# Varying a nanobody's interface with a nuclease

The starting design, a 119-residue nanobody, sat against its target, a nuclease, with CDR1 and CDR2 on a helix and nearby loops, and CDR3 across a patch of strands.

Target sequence: MYEYKIKEVVQTVDGDTVDVILDLGFNMFKKERIRLNGIDAPESRTLDTEEKMFGLEAKEFLGRRMAECQNLWVATEKDGKYGRMLGDIWCGAICINEEMVKRGYAWKYDGGKKTKNFDTLRALRVKS

Starting nanobody: EVQLLESGGGEVQPGGSLRLSCAASGFDLEFFSMSWYRQAPGKQREWVSHISMNGRIKYAESVKGRFTISRDNAKNTLYLQMSSLRAEDTAVYYCARPVPPRALELGVWGQGTLVTVKP

In silico complex, binder last:
Amino acid sequence: MYEYKIKEVVQTVDGDTVDVILDLGFNMFKKERIRLNGIDAPESRTLDTEEKMFGLEAKEFLGRRMAECQNLWVATEKDGKYGRMLGDIWCGAICINEEMVKRGYAWKYDGGKKTKNFDTLRALRVKS
Amino acid sequence: EVQLLESGGGEVQPGGSLRLSCAASGFDLEFFSMSWYRQAPGKQREWVSHISMNGRIKYAESVKGRFTISRDNAKNTLYLQMSSLRAEDTAVYYCARPVPPRALELGVWGQGTLVTVKP
């Protein structure tokens, strides 16, 4: 497992994918696209109006949450299978991946079949 | 307010079994990754098992095939089923809502439960 400070968030691609600049130490930096491990966000670029709305809201929450964070970092295993970094994004001691699910912006995802139950997300957002 | 309370420890013969429980309060287990750790007398705390928020499970090599981590979200309880116990499994066992190693002390920890495997 590797841990990197995130120097900068370049862009939020969608509710489970973000482009960042990692601080590797020694004044070395690397741009990486991080896929948030263990979650799946609604698609923000779809013709399904309901899914698109949830996807844009997930994207906005992730972007705002990272921008508000003073101690942003990522924990990852060395290599993703398809050239993307799979990571858990942390703000201090709070895992943003877990926060996305708890607050109703993403579903738990283990790599299996995607099931998109928007009522599950609505219920969690009412609790938040 | 946030608490973890372990139970189920005790004395057992080699080859025996025990089930440890970890009752969580103040938060919903289902939204967090959870771990078991253990610390033998005079030794450093070592990682035993992990269950991620999405249900992905990992074990330390020394316990793989003998220990099973699970959770019951309705009871808000984490479990460690231990079988084929050996003398080297003697330790205080802790459940945790961990953070990665650089900030491990900032996680949520239980008080621990003692498991003794008699020689």

Residues are numbered sequentially along each chain, not by an antibody scheme. All structures and outcomes came from computation rather than experiment.

## Step 1: Phe31 to Trp, Lys58 to Asn

Binder Phe31 lay against target Val101, Lys102 and Leu124, while Lys58 paired with target Glu77. With Trp and Asn there, we'd expect far weaker binding than the start's. No reliable pose emerged; crowding or the lost charge could have been responsible.

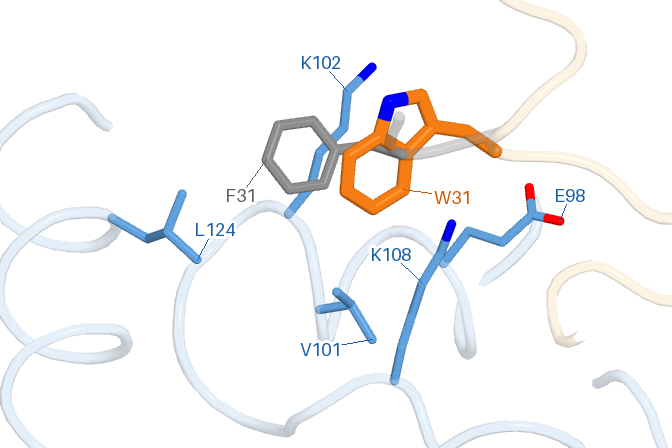
Phe31 to Trp near target Val101, Lys102 and Leu124, with the old side chain gray, the new orange and target residues blue. The close-ups each come from a single predicted structure, whose polar contacts are dashed; the discussion ignores those that don't recur across predictions.

## Step 2: Met53 to Tyr, Val99 to Glu

Binder Met53 touched target Glu98, Val101 and Lys108, and Val99 touched target Trp90 and Ala93. Tyr and Glu together were predicted to make a much looser partner. The model settled on no pose, leaving either mutation a suspect.

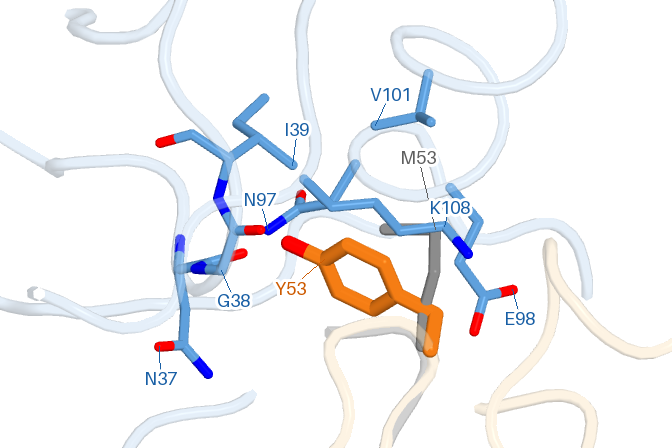
Met53 to Tyr, overlaid on the earlier pose, near target Glu98 and Val101.

## Step 3: Met53 to Phe

The same methionine, beside target Glu98, Val101 and Lys108, became Phe. This variant was expected to bind far more tightly and became the running best. The ring contacted target Gly38, Ile39, Asn97, Glu98 and Val101, and its backbone hydrogen-bonded to Lys108. Phenylalanine probably filled a pocket that the slimmer, flexible methionine only partly occupied.

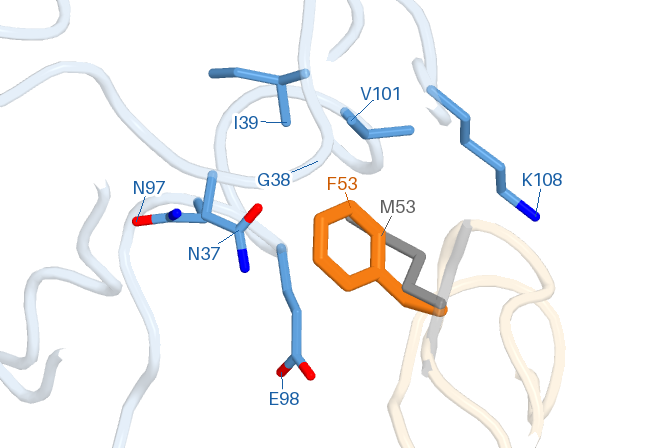
Met53 to Phe among target Gly38, Ile39, Asn97 and Val101.

## Step 4: Ser33 to Gly

Binder Ser33 hydrogen-bonded to target Glu98 through both backbone and side chain. The Gly variant bound worse in the model. Only the backbone bond survived, suggesting that the hydroxyl helped hold the carboxylate.

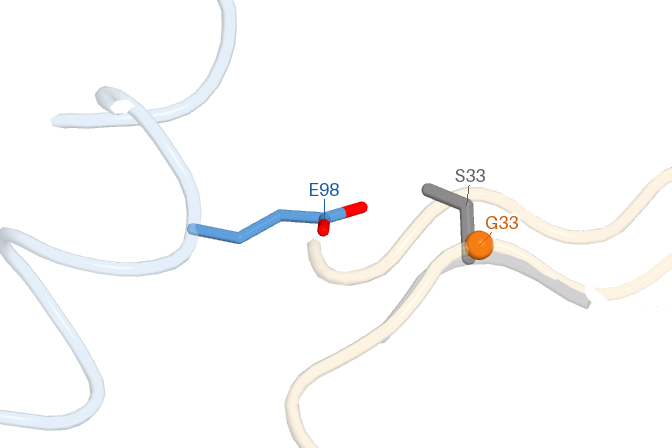
Ser33 to Gly beside target Glu98.

## Step 5: Phe31 to Pro, Pro100 to Leu

Binder Phe31 covered target Val101, Lys102 and Leu124; Pro100 nestled among target Glu3, Trp73, Ala75 and Trp90. With both mutations, predicted binding was greatly reduced. No dependable pose remained, perhaps because two nonpolar contacts were disturbed at once.

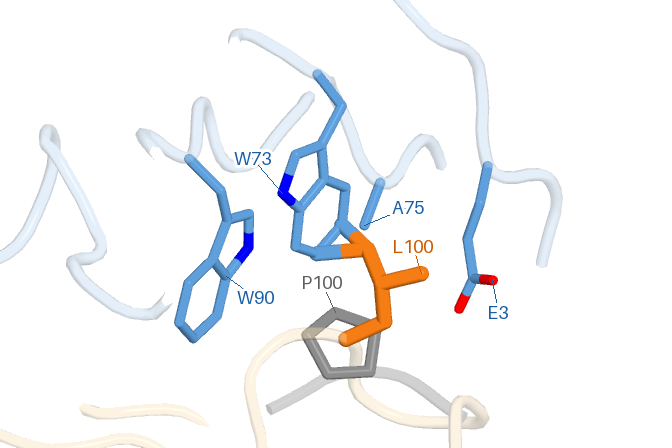
Pro100 to Leu near target Trp73 and Trp90.

## Step 6: Phe53 to Ser, Arg102 to Ile

Binder Phe53 occupied its pocket, while Arg102 lay against target Trp73 and salt-bridged to Glu3. For the Ser and Ile variant, we'd expect binding far weaker than the running best's. It could not be placed confidently; an emptied pocket was one plausible cause.

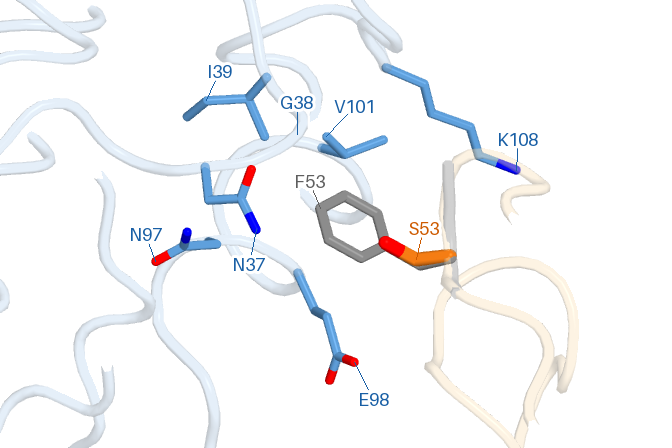
Phe53 to Ser, overlaid on the earlier pose, near target Ile39 and Val101.

## Step 7: Pro100 to Leu

Binder Pro100, against target Glu3, Trp73, Ala75 and Trp90, now changed alone. Leu made a looser partner in the prediction. It touched the same four residues, but binder Arg102 left target Trp73. Proline's compact, rigid ring may have fitted better.

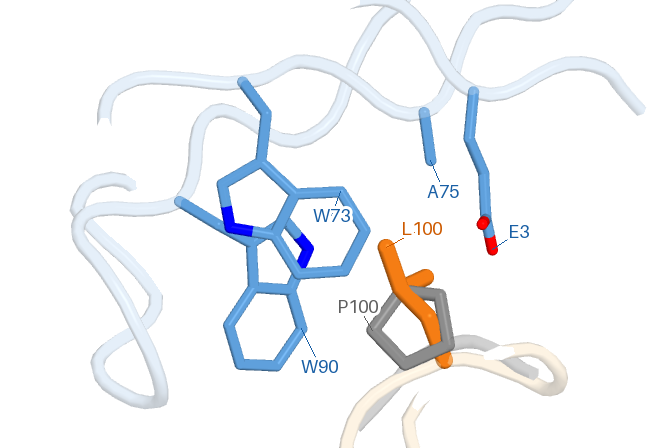
Pro100 to Leu among target Glu3, Trp73, Ala75 and Trp90.

## Step 8: Phe32 to Thr, Pro98 to Arg

Binder Phe32 grazed target Glu98 and Lys102, and Pro98 grazed target Trp90. The double mutant was expected to bind less tightly. Arg98 salt-bridged to target Asp88 and lay on Trp90, but binder Phe53 and Arg102 lost their backbone hydrogen bonds, possibly outweighing those gains.

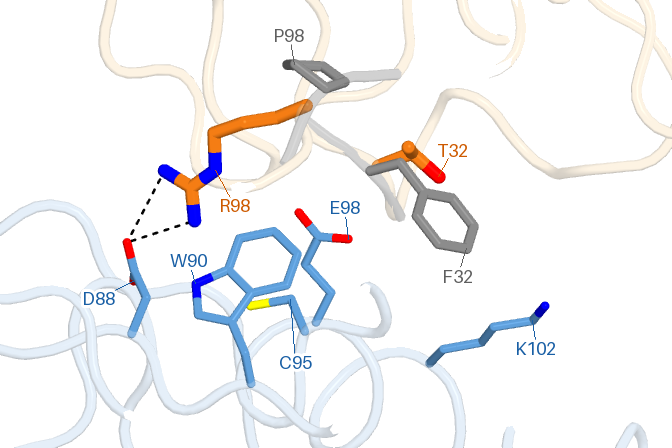
Pro98 to Arg and Phe32 to Thr near target Asp88, Trp90 and Glu98.

## Step 9: Ser33 to Gly, Pro101 to Leu

Binder Ser33 held target Glu98, while Pro101 brushed target Met1 and Glu3. This pair of mutations worsened modelled binding. Leu101's backbone bonded to target Glu3 and binder Glu30 paired with target Lys108, apparently without making up for the missing hydroxyl.

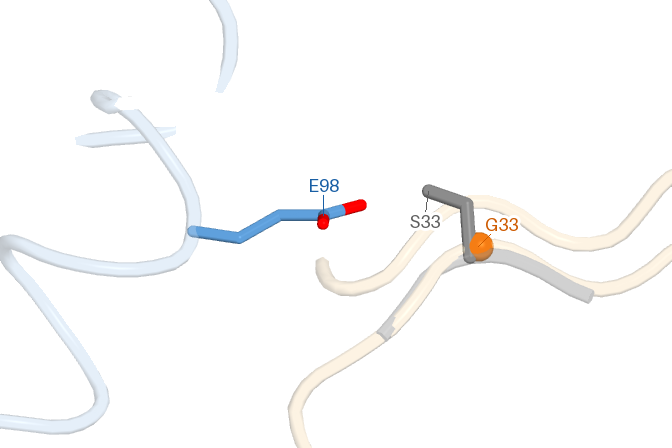
Ser33 to Gly next to target Glu98.

## Step 10: Phe53 to Trp

Binder Phe53 reached toward target Gly38, Ile39 and Asn97. With Trp in its place, computed binding fell sharply. There was no trustworthy pose; the indole was probably too large for the pocket.

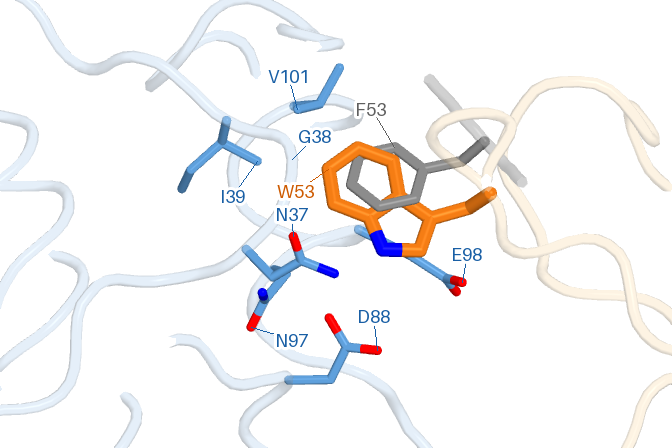
Phe53 to Trp near target Gly38, Ile39 and Asn97.

## Step 11: Phe32 to Gly, Arg102 to Tyr

Binder Phe32 skimmed target Glu98 and Lys102, and Arg102 engaged target Glu3 and Trp73. With Gly and Tyr, we'd expect weaker binding. Tyr102 kept target Trp73 and bonded to Gly92's backbone but lost Glu3, while binder Arg56 traded target Asp110 for Glu77. Glycine may also have loosened CDR1.

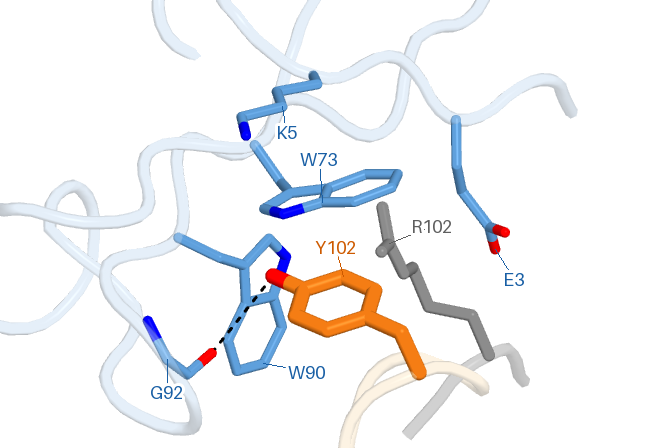
Arg102 to Tyr near target Glu3, Trp73 and Gly92.

## Step 12: Asp28 to Gln, Phe32 to Tyr

Binder Asp28 had no steady contact, and Phe32 only just reached target Glu98 and Lys102. Gln and Tyr were predicted to make a tighter partner, and both were carried forward. Tyr32 hydrogen-bonded to target Lys102 while Gln28 stayed unengaged. The hydroxyl offered a plausible explanation, though neither mutation was tested alone.

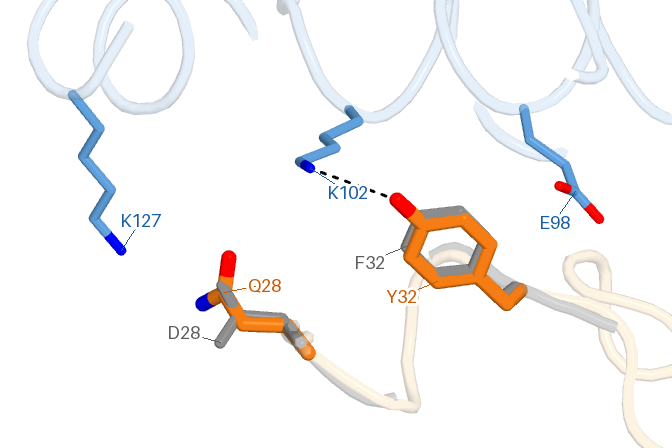
Phe32 to Tyr and Asp28 to Gln with target Glu98, Lys102 and Lys127.

## Step 13: Asn54 to Ser, Pro98 to Tyr

Binder Asn54 touched target Gly38, Tyr109 and Asp110, bonding to Tyr109's backbone; binder Pro98 hardly met target Trp90. The variant was expected to bind more tightly and became the running best. Ser54 kept only target Gly38, while Tyr98 rested against target Trp90. Aromatic packing may have outweighed the losses, but the two effects could not be separated.

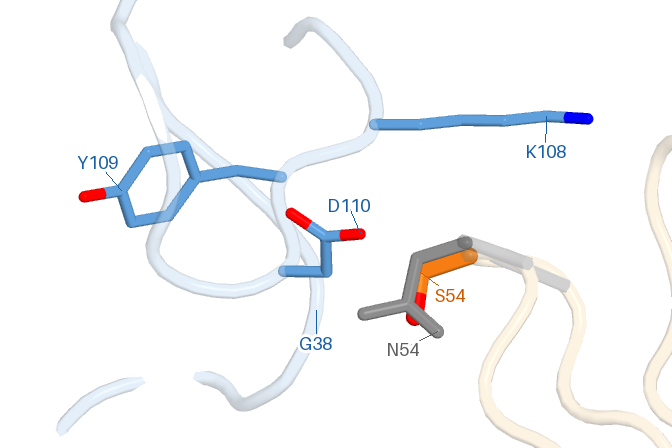
Asn54 to Ser near target Gly38, Tyr109 and Asp110.

## Step 14: Phe53 to Ser

Binder Phe53 still sat among target Gly38, Ile39, Asn97, Glu98 and Val101. With Ser alone, the design bound far worse in the model. The pose shifted, Ser53 made only glancing contacts, and binder Phe31 lost target Val101 and Leu124. The ring at 53 seemed to have anchored the nanobody's orientation.

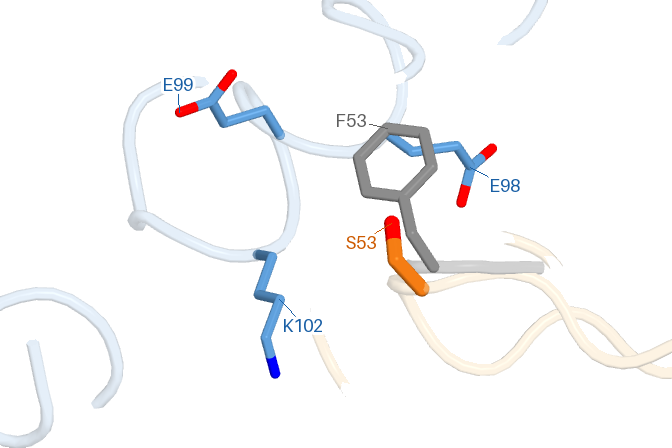
Phe53 to Ser near target Glu98, Glu99 and Lys102, with the old binder overlaid on the new pose.

## Step 15: Glu30 to Tyr, Pro100 to Lys

Binder Glu30's backbone bonded to target Lys108, and Pro100 contacted target Trp73, Ala75 and Trp90. With both mutations, predicted binding was greatly reduced. Tyr30 kept the bond and added packing, but Lys100 retained only Trp73, and binder Val99 left Trp90. A long, charged side chain probably suited this nonpolar patch poorly.

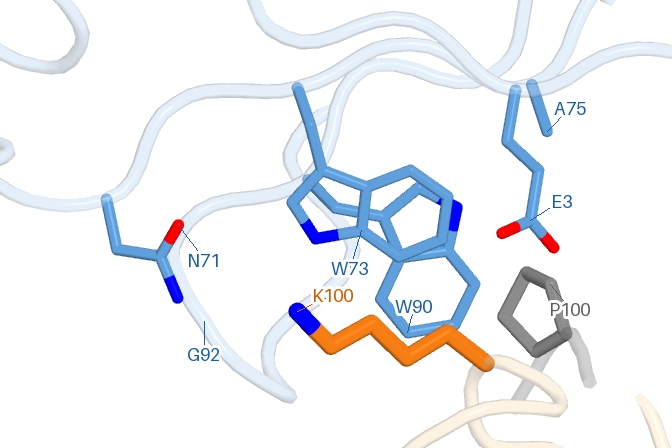
Pro100 to Lys near target Trp73, Ala75 and Trp90.

## Step 16: Pro100 to Ser

Binder Pro100, on target Trp73, Ala75 and Trp90, next became Ser. We'd expect much weaker binding than the running best's. Ser100 kept Trp73 and hydrogen-bonded to target Glu3, but lost Ala75 and Trp90. A polar bond apparently could not replace proline's fit and rigidity.

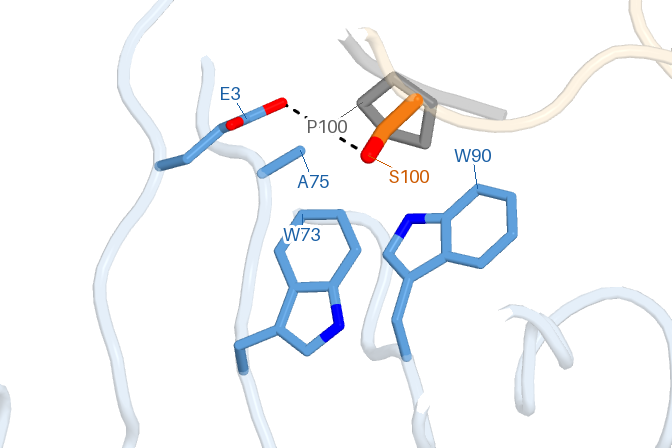
Pro100 to Ser near target Glu3, Trp73 and Trp90.

## Step 17: Ser54 to Arg, Tyr98 to Phe

Binder Ser54 touched target Gly38, and Tyr98 touched target Trp90. Arg and Phe were predicted to make a far looser partner. Both contacts persisted and Arg54 added hydrogen bonds to target Asn37 and Tyr109, although binder Pro100 lost target Ala75. The contacts did not explain so large a drop.

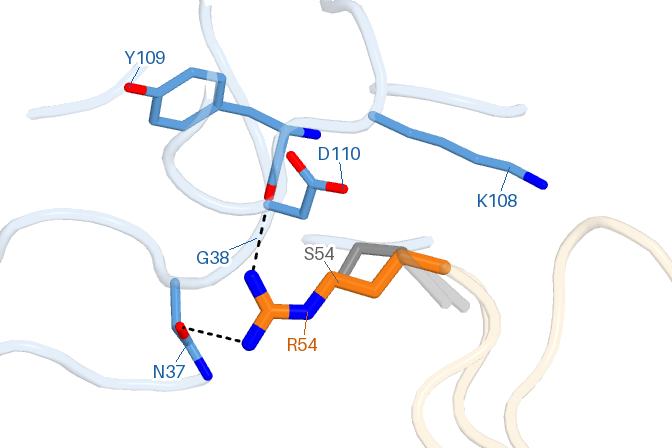
Ser54 to Arg near target Asn37, Gly38 and Tyr109.

## Step 18: Arg102 to Asn

Binder Arg102 lay against target Glu3 and Trp73, its backbone bonded to Glu3. The Asn variant was expected to bind about as well as the running best, which was retained. Asn102 touched and hydrogen-bonded to Glu3, suggesting that the positive charge was dispensable.

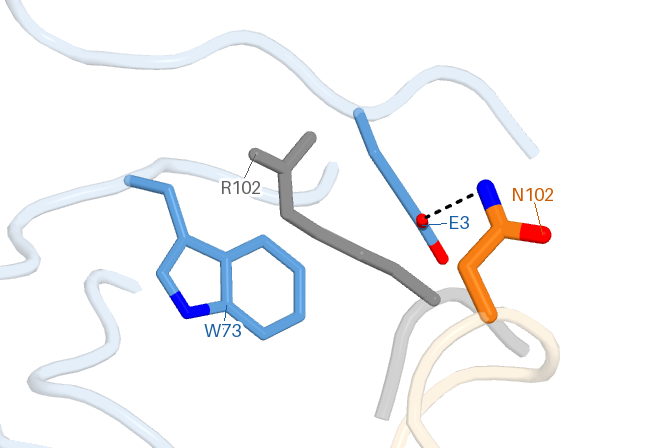
Arg102 to Asn beside target Glu3 and Trp73.

## The resulting design

The overall best came from step 13 and carried Asp28 to Gln, Phe32 to Tyr, Met53 to Phe, Asn54 to Ser and Pro98 to Tyr. It had a confidently modelled interface and was predicted to bind far better than the start.

Final nanobody: EVQLLESGGGEVQPGGSLRLSCAASGFQLEFYSMSWYRQAPGKQREWVSHISFSGRIKYAESVKGRFTISRDNAKNTLYLQMSSLRAEDTAVYYCARYVPPRALELGVWGQGTLVTVKP

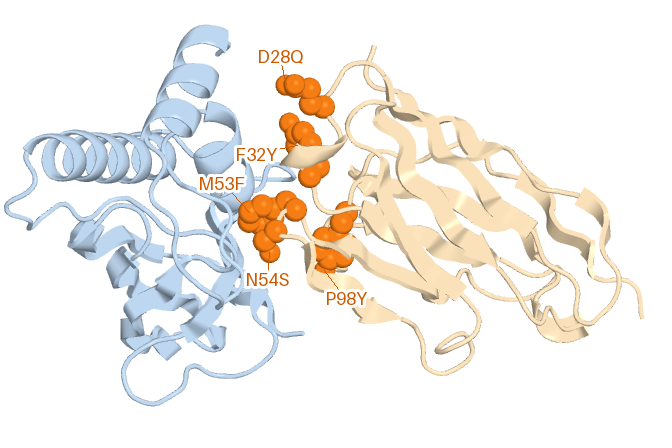
The final complex, with the target pale blue, the binder pale orange and the mutated side chains as orange spheres.

Above all, the predictions favored two nonpolar anchors on the binder: Phe53 in the pocket by target Ile39 and Val101, and Pro100 against target Trp73, Ala75 and Trp90. They also favored Ser33's hydroxyl facing target Glu98. Less directly, paired mutations supported Phe31 on target Val101 and Leu124, Tyr32 reaching target Lys102, a small Ser54, and Tyr98 on target Trp90. Binder position 102 accepted either Arg or Asn.

The changes to avoid were shrinking or enlarging Phe53, removing Ser33's hydroxyl, and replacing Pro100 with a bulkier or polar residue. New hydrogen bonds and salt bridges often failed to improve predicted binding when established contacts were lost.